Designing a nanobody against a Bacillaceae transcriptional regulator

How do you hold a surface that is part oily and part charged? The site on this transcriptional regulator from Bacillaceae mixes hydrophobic side chains with glutamates, asparagines and loop backbone. A binder has to cover the nonpolar parts while replacing the hydrogen bonds that the polar parts would otherwise make with water. Every structure and binding effect here is computed, and none is measured.

The target sequence: MSNESLLTLFRENLTLLQALGDPVRQDIIIILASNGELNVGEITALTELSRPAVSHHLKILKESNIIRMDKMGKNNVYSLDAKDSLKKLKGLISEVENSCNS

The starting nanobody: EVQLVESGGGLVQPGGSLRLSCAASGFIFVYAVMSWVRQAPGKGLEWVSYISDARNIINYADSVKGRFTISRDNSKNTLYLQMNSLRAEDTASYYCARALRPDNRRGVWGQGTLVTVSS

The two are predicted to dock like this:
Amino acid sequence: MSNESLLTLFRENLTLLQALGDPVRQDIIIILASNGELNVGEITALTELSRPAVSHHLKILKESNIIRMDKMGKNNVYSLDAKDSLKKLKGLISEVENSCNS
Amino acid sequence: EVQLVESGGGLVQPGGSLRLSCAASGFIFVYAVMSWVRQAPGKGLEWVSYISDARNIINYADSVKGRFTISRDNSKNTLYLQMNSLRAEDTASYYCARALRPDNRRGVWGQGTLVTVSS
């Protein structure tokens, strides 16, 4: 793989890496991984943040394809849904490893 | 795999005590909100108590306040329910759960342990 192709893989993962690089968003990811699916009120209760701050971080995580939002009855619930994003990140990691081994 | 295994149920006289335990595996226990949920014969589910280390949250159903104590040992990935001053109406199957709602599609449930309070 050329250095230009490797750089393209880095850029394709940029939004994901930026989303994952925030300690607050890391905490929210772990909360969702450990509790399944939660609404904004439930997530807020498990953090030190205000509800608007939690909603802001959830929007970033959703736009980065780390979590999904579903409507369940009257509430929006959030859950971890990072399969496609993680596949892309694994691809980057594998190509970096290959470059280190050659 | 995610697994919850309850123990400690049995037959006890009114006024007696029991301690339920729940061994958890396959997830990051310290971040999970853990619940005890019971189902009396022929009835629906009742959330008895839940506990979260985040913000030190503990909640009890009104029917058990002052008699039941939820606790957890994160070093052993174990959830506990101390049940004192037991009454006949506490007779139920008790479930350890990682779920705050019955419709949580990713909720994890144990097999249940039967508590019978009878003379």

Numbering runs sequentially along each chain, without an antibody numbering scheme. Mutations are always in the nanobody, and each candidate is built from and compared with the current lead, the best design so far.

Which binds more strongly, V33M or the starting design? The starting design, by prediction. In CDR1, Val33 touches the target's Asn35 and Leu46, and its backbone hydrogen-bonds to Asn35. With the longer methionine, the nanobody has no reliable modelled placement, so the cause is unclear. Valine stays.

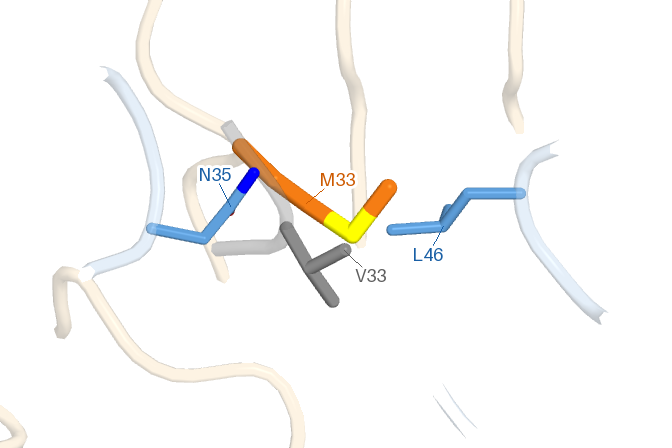
V33M near the target's Asn35 and Leu46, with the old side chain gray, the new one orange and target residues blue. Only one of the repeated predictions is pictured each time, with dashes for its possible hydrogen bonds; the text counts only contacts that most of the models share.

Is L100P a gain, a loss or no change? A predicted loss. Leu100, in CDR3, rests against the target's Glu42. Proline restricts the backbone and might disturb this loop, though the candidate's position is too uncertain to tell. Leucine stays.

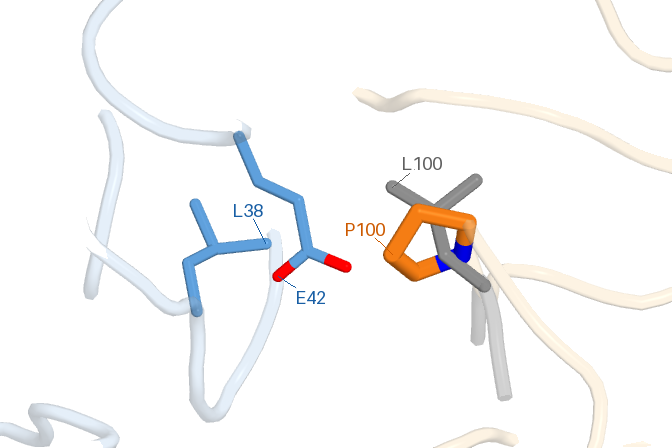
L100P beside the target's Leu38 and Glu42.

How does N104S change binding? It is expected to erode it. Asn104, also in CDR3, hydrogen-bonds to the target backbone at Asn35 and Glu37. The shorter serine may not reach that far, but no dependable complex emerges to check this. The starting design remains the current lead.

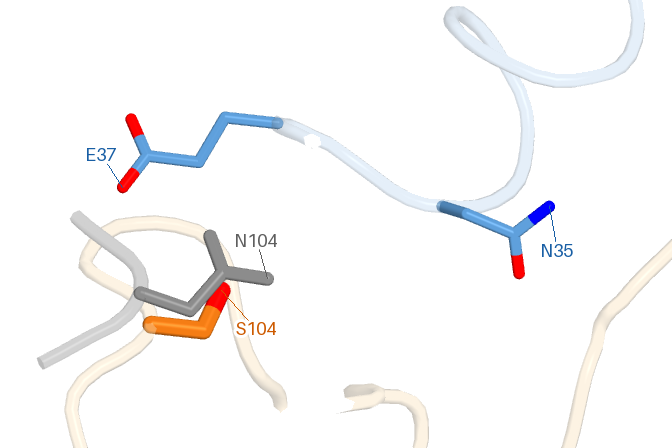
N104S with the target's Asn35 and Glu37.

Would N104Y lose grip on the target? No, its predicted grip tightens. Tyrosine gives up asparagine's bonds to the backbone, but lies against the target's Glu37, Leu38, Glu42, Met72 and Val77 and hydrogen-bonds to Glu42. A broad ring with a polar tip plausibly suits this mixed patch. Nearby, the target's Glu37 loses some contact with the nanobody's Arg101 and Arg105 and gains a partner in Arg106. This candidate becomes the current lead.

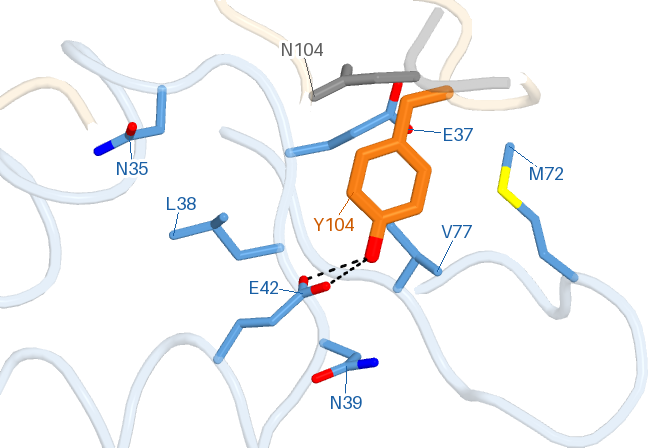
N104Y among the target's Asn35, Glu37, Leu38, Glu42, Met72 and Val77.

How does R98T/Y104H rank against the current lead? Far below it in predicted binding. In CDR3, Arg98 touches the target's Ser34 and Asn35 and hydrogen-bonds to the Ser34 backbone, while Tyr104 covers its new patch. Both replacements are smaller, and the complex becomes uncertain. Neither mutation can be blamed individually, and neither is kept.

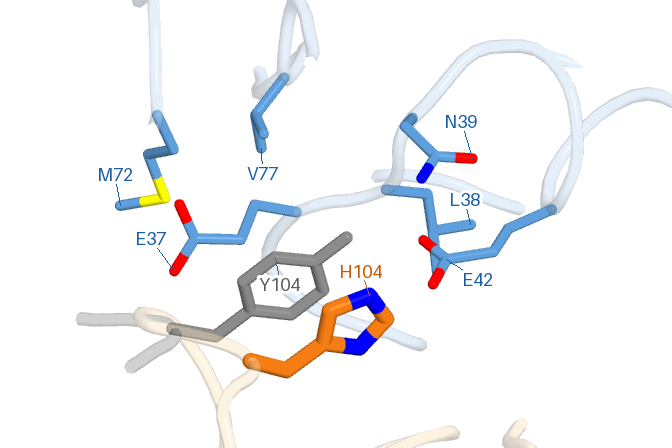
Y104H laid onto the earlier design's pose, near the target's Glu37, Glu42, Met72 and Val77.

Does F29S/V33M bring a gain, a loss or no change? A computed gain. In CDR1, Phe29 has no steady contact, whereas Ser29 touches and hydrogen-bonds to the target's Ser34. Met33 preserves valine's backbone bond to the target's Asn35 and its contact with Leu46, and the nanobody's Tyr31 now reaches the target's Ile31. Crediting serine is tempting, since V33M fared worse earlier, but that was without Tyr104. Both mutations join the current lead.

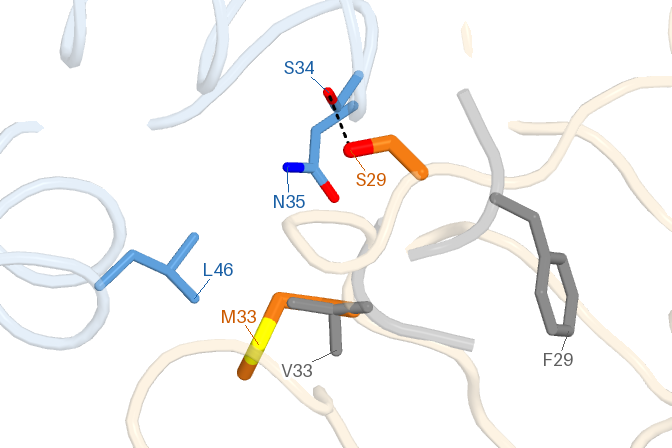
F29S/V33M with the target's Ser34, Asn35 and Leu46.

What does Y104R do to binding? It weakens it greatly in the prediction. Arginine forms a salt bridge with the target's Glu42 and a hydrogen bond to the Glu37 backbone, and the nanobody's Arg105 gains salt bridges to Glu37 and Asp70. However, tyrosine's close fit against the target's Leu38, Met72 and Val77 disappears. Charge pairing apparently cannot make up for the ring, so Tyr104 stays.

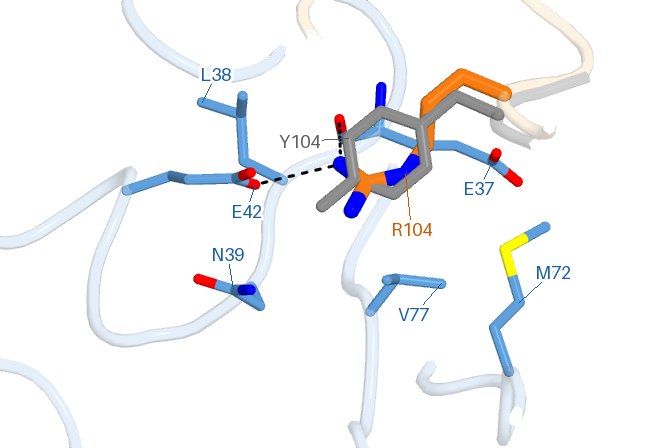
Y104R facing the target's Glu37, Leu38, Glu42, Met72 and Val77.

Would Y31K loosen the nanobody's hold? Yes, the expected hold is much looser. The CDR1 residue Tyr31 leans on the target's Ile30 and Ile31, with its backbone bonded to Asn35. Charged lysine is probably a poor cover for those isoleucines, although the candidate settles into no clear position. Tyrosine stays.

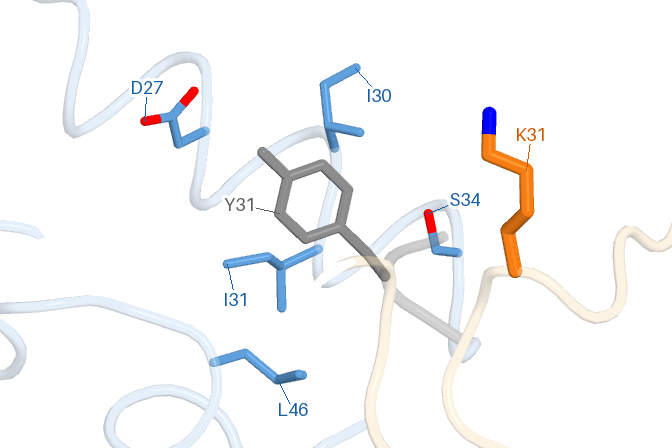
Y31K laid onto the earlier design's pose, by the target's Ile30 and Ile31.

Which is stronger, L100S/R101Y or the current lead? The current lead, by a wide predicted margin. Leu100 contacts the target's Glu42, while its CDR3 neighbor Arg101 only grazes Glu42 and Asn75. The pair removes both a hydrophobic side chain and a positive charge near acidic residues. With no trustworthy placement and no single mutants, the causes cannot be separated. Both are dropped.

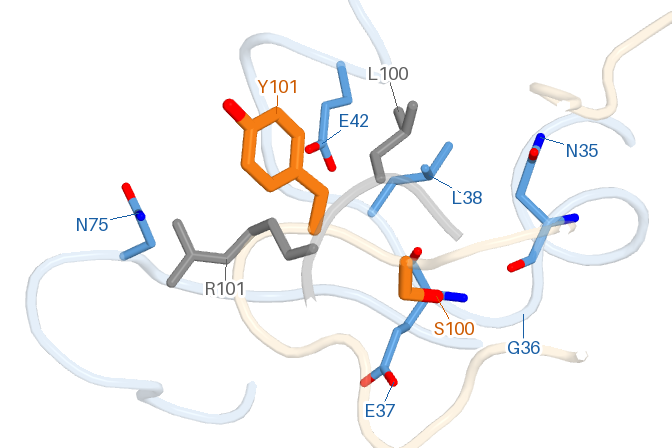
L100S/R101Y laid onto the earlier design's pose, near the target's Glu37, Leu38, Glu42 and Asn75.

Gain, loss or no change from R55Y/D103W? A large modelled loss. In CDR2, Arg55 runs along the target's Leu46, Thr47 and Glu48 and hydrogen-bonds to the Thr47 backbone. Asp103, in CDR3, merely brushes the target's Met72. With aromatics at both positions the binding mode is unresolved, and either could be responsible. The current lead stands.

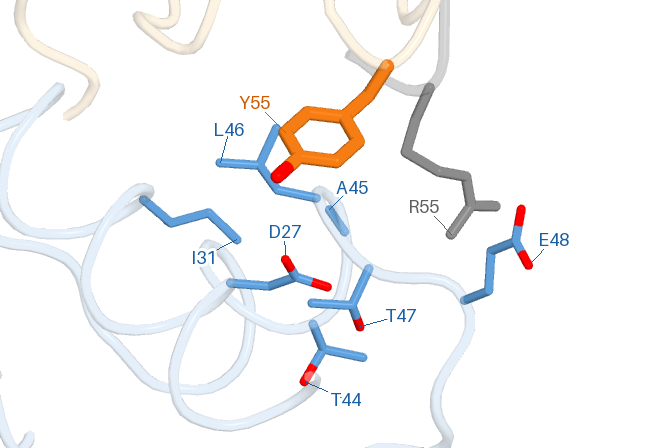
R55Y next to the target's Leu46, Thr47 and Glu48.

How does R55T affect binding? It is predicted to erode it severely. Threonine still touches the target's Leu46 but loses Thr47 and Glu48, including the backbone hydrogen bond. The nanobody's Tyr31 also slips off the target's Ile31. This loop seems to suit arginine's long reach and positively charged, hydrogen-donating tip, so Arg55 stays.

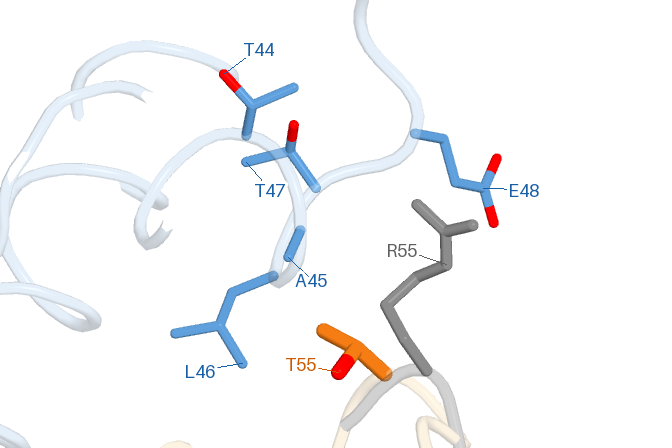
R55T alongside the target's Leu46, Thr47 and Glu48.

Would S52Y cost the nanobody its grip? Its computed grip loosens a great deal. Ser52, in CDR2, makes only glancing contact with the target's Leu46. Tyrosine may be too bulky here, though the model offers no firm arrangement in which to see that. Serine stays.

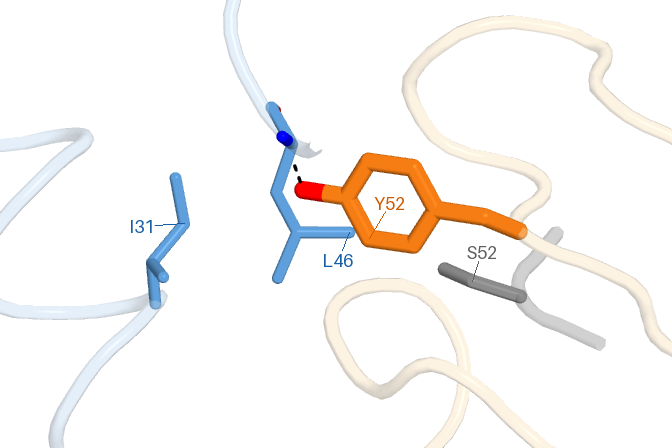
S52Y near the target's Ile31 and Leu46.

Set L100P against the current lead: which binds more strongly? The candidate appears stronger in the prediction. Proline keeps leucine's contact with the target's Glu42 and adds Leu38. Elsewhere, Met33 reaches the target's Glu42, Tyr104 hydrogen-bonds to its Asn39, and Arg106 forms a salt bridge with its Glu37. The same mutation hurt the starting design, so perhaps proline's rigidity helps only with the other mutations in place. The current lead now carries it.

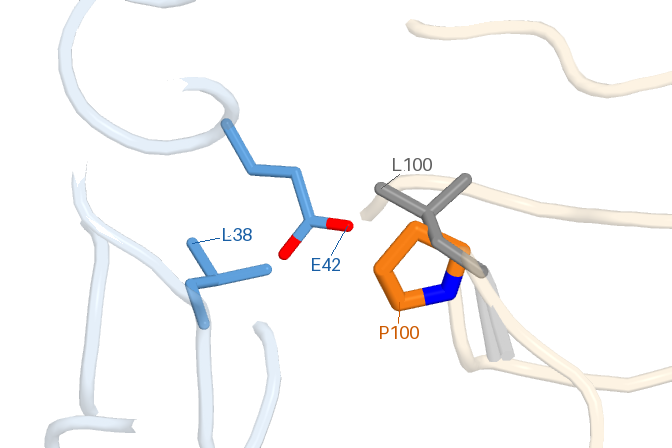
L100P with the target's Leu38 and Glu42.

Is Y104I a gain, a loss or neither? A predicted loss. Tyr104 now spans the target's Glu37, Glu42, Met72 and Val77 and hydrogen-bonds to Asn39 and Glu42. Isoleucine retains only the Glu37 contact, and the nanobody's Arg106 loses its backbone bond to that residue. A short, purely hydrophobic side chain seems insufficient, and tyrosine stays.

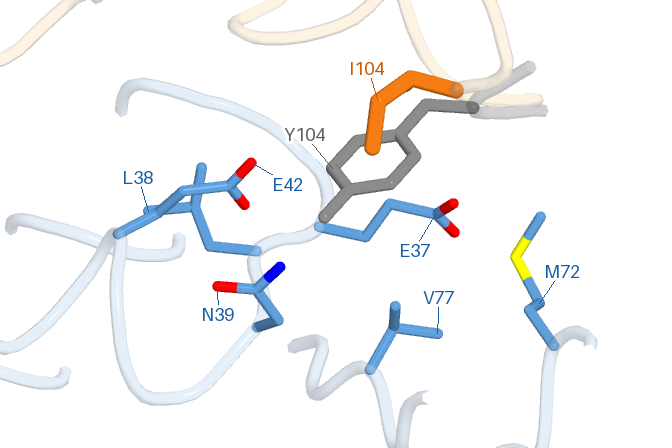
Y104I amid the target's Glu37, Asn39, Glu42, Met72 and Val77.

What happens to binding with Y104F? It is expected to fall sharply. Phenylalanine keeps the ring but lacks the hydroxyl, and the candidate has no convincing placement. Since that group is the only difference, tyrosine's hydrogen bonding around the target's Asn39 and Glu42 probably matters alongside its shape. The mutation is dropped.

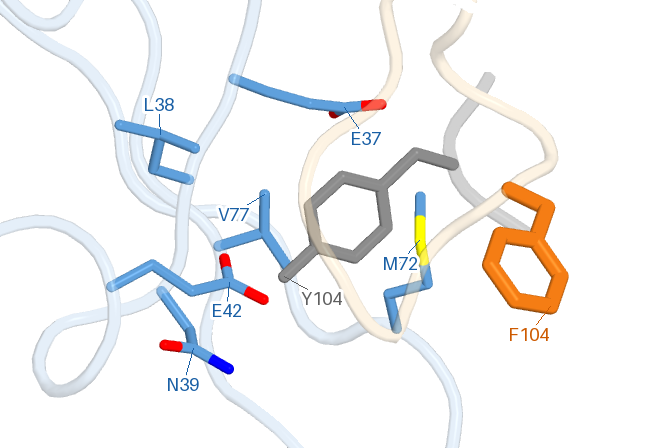
Y104F laid onto the earlier design's pose, near the target's Asn39, Glu42, Met72 and Val77.

Would S52T/Y104R lose grip? Yes, the modelled grip loosens. Thr52 makes fuller contact with the target's Leu46 than serine does. Arg104 touches the target's Glu37 and Val77 and forms a salt bridge with Glu42, but loses Met72 and the bonds to Asn39. That echoes the earlier Y104R result, though threonine's own effect is unknown. Neither is kept.

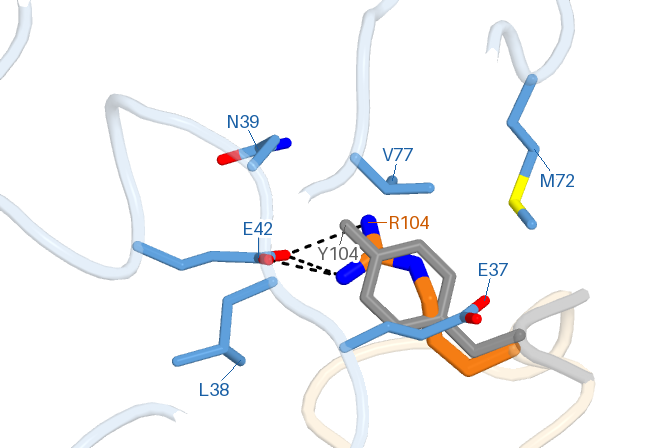
Y104R with the target's Glu37, Asn39, Glu42, Met72 and Val77.

Which ranks higher, S52Y or the current lead with Pro100? The current lead is predicted to bind more strongly. Tyr52 does settle against the target's Leu46, and the nanobody's Ala32 gains contact with Ser34. But Arg55 leaves the target's Leu46, Met33 leaves its Glu42, and Ser29 fits less closely against its Ser34. The ring seems to win its place by displacing neighbors, so serine stays.

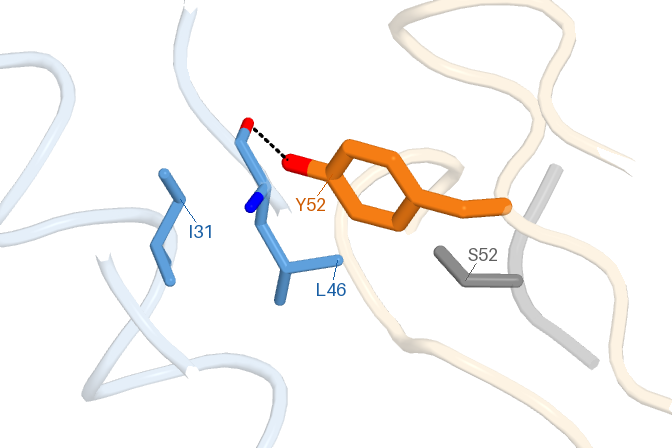
S52Y beside the target's Ile31 and Leu46.

The best design overall is F29S/V33M/L100P/N104Y. Its predicted binding is far better than the starting design's, with moderate confidence in the modelled interface.

Its sequence: EVQLVESGGGLVQPGGSLRLSCAASGFISVYAMMSWVRQAPGKGLEWVSYISDARNIINYADSVKGRFTISRDNSKNTLYLQMNSLRAEDTASYYCARAPRPDYRRGVWGQGTLVTVSS

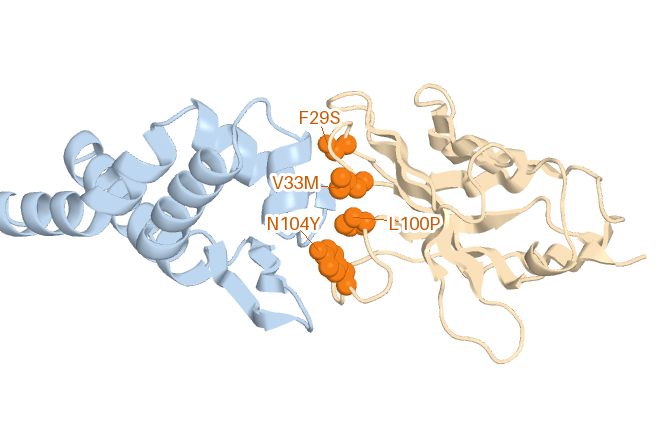
The final complex, with the target pale blue, the nanobody pale orange and side chains that differ from the start as orange spheres.

So what does this target want? The predictions most clearly favor tyrosine at nanobody position 104, combining a ring against the target's Met72 and Val77 with hydrogen bonds to Asn39 and Glu42. They also favor an aromatic at 31 over the target's Ile30 and Ile31, and a long arginine at 55 along Leu46, Thr47 and Glu48. Supporting contacts, never tested alone, come from Ile57 on the target's Ala45 and Leu46, Arg98 on its Ser34 and Asn35, and Arg105 and Arg106 at its Glu37.

Other preferences come with context. A small polar Ser29 facing the target's Ser34 and a hydrophobic Met33 on its Leu46 are favored as a pair, and Pro100 against its Leu38 and Glu42 only in the already mutated design. The predictions argue against bulk at nanobody position 52, lysine at 31, a short side chain at 55, and trading Tyr104 for a residue that offers only charge or only hydrophobic surface.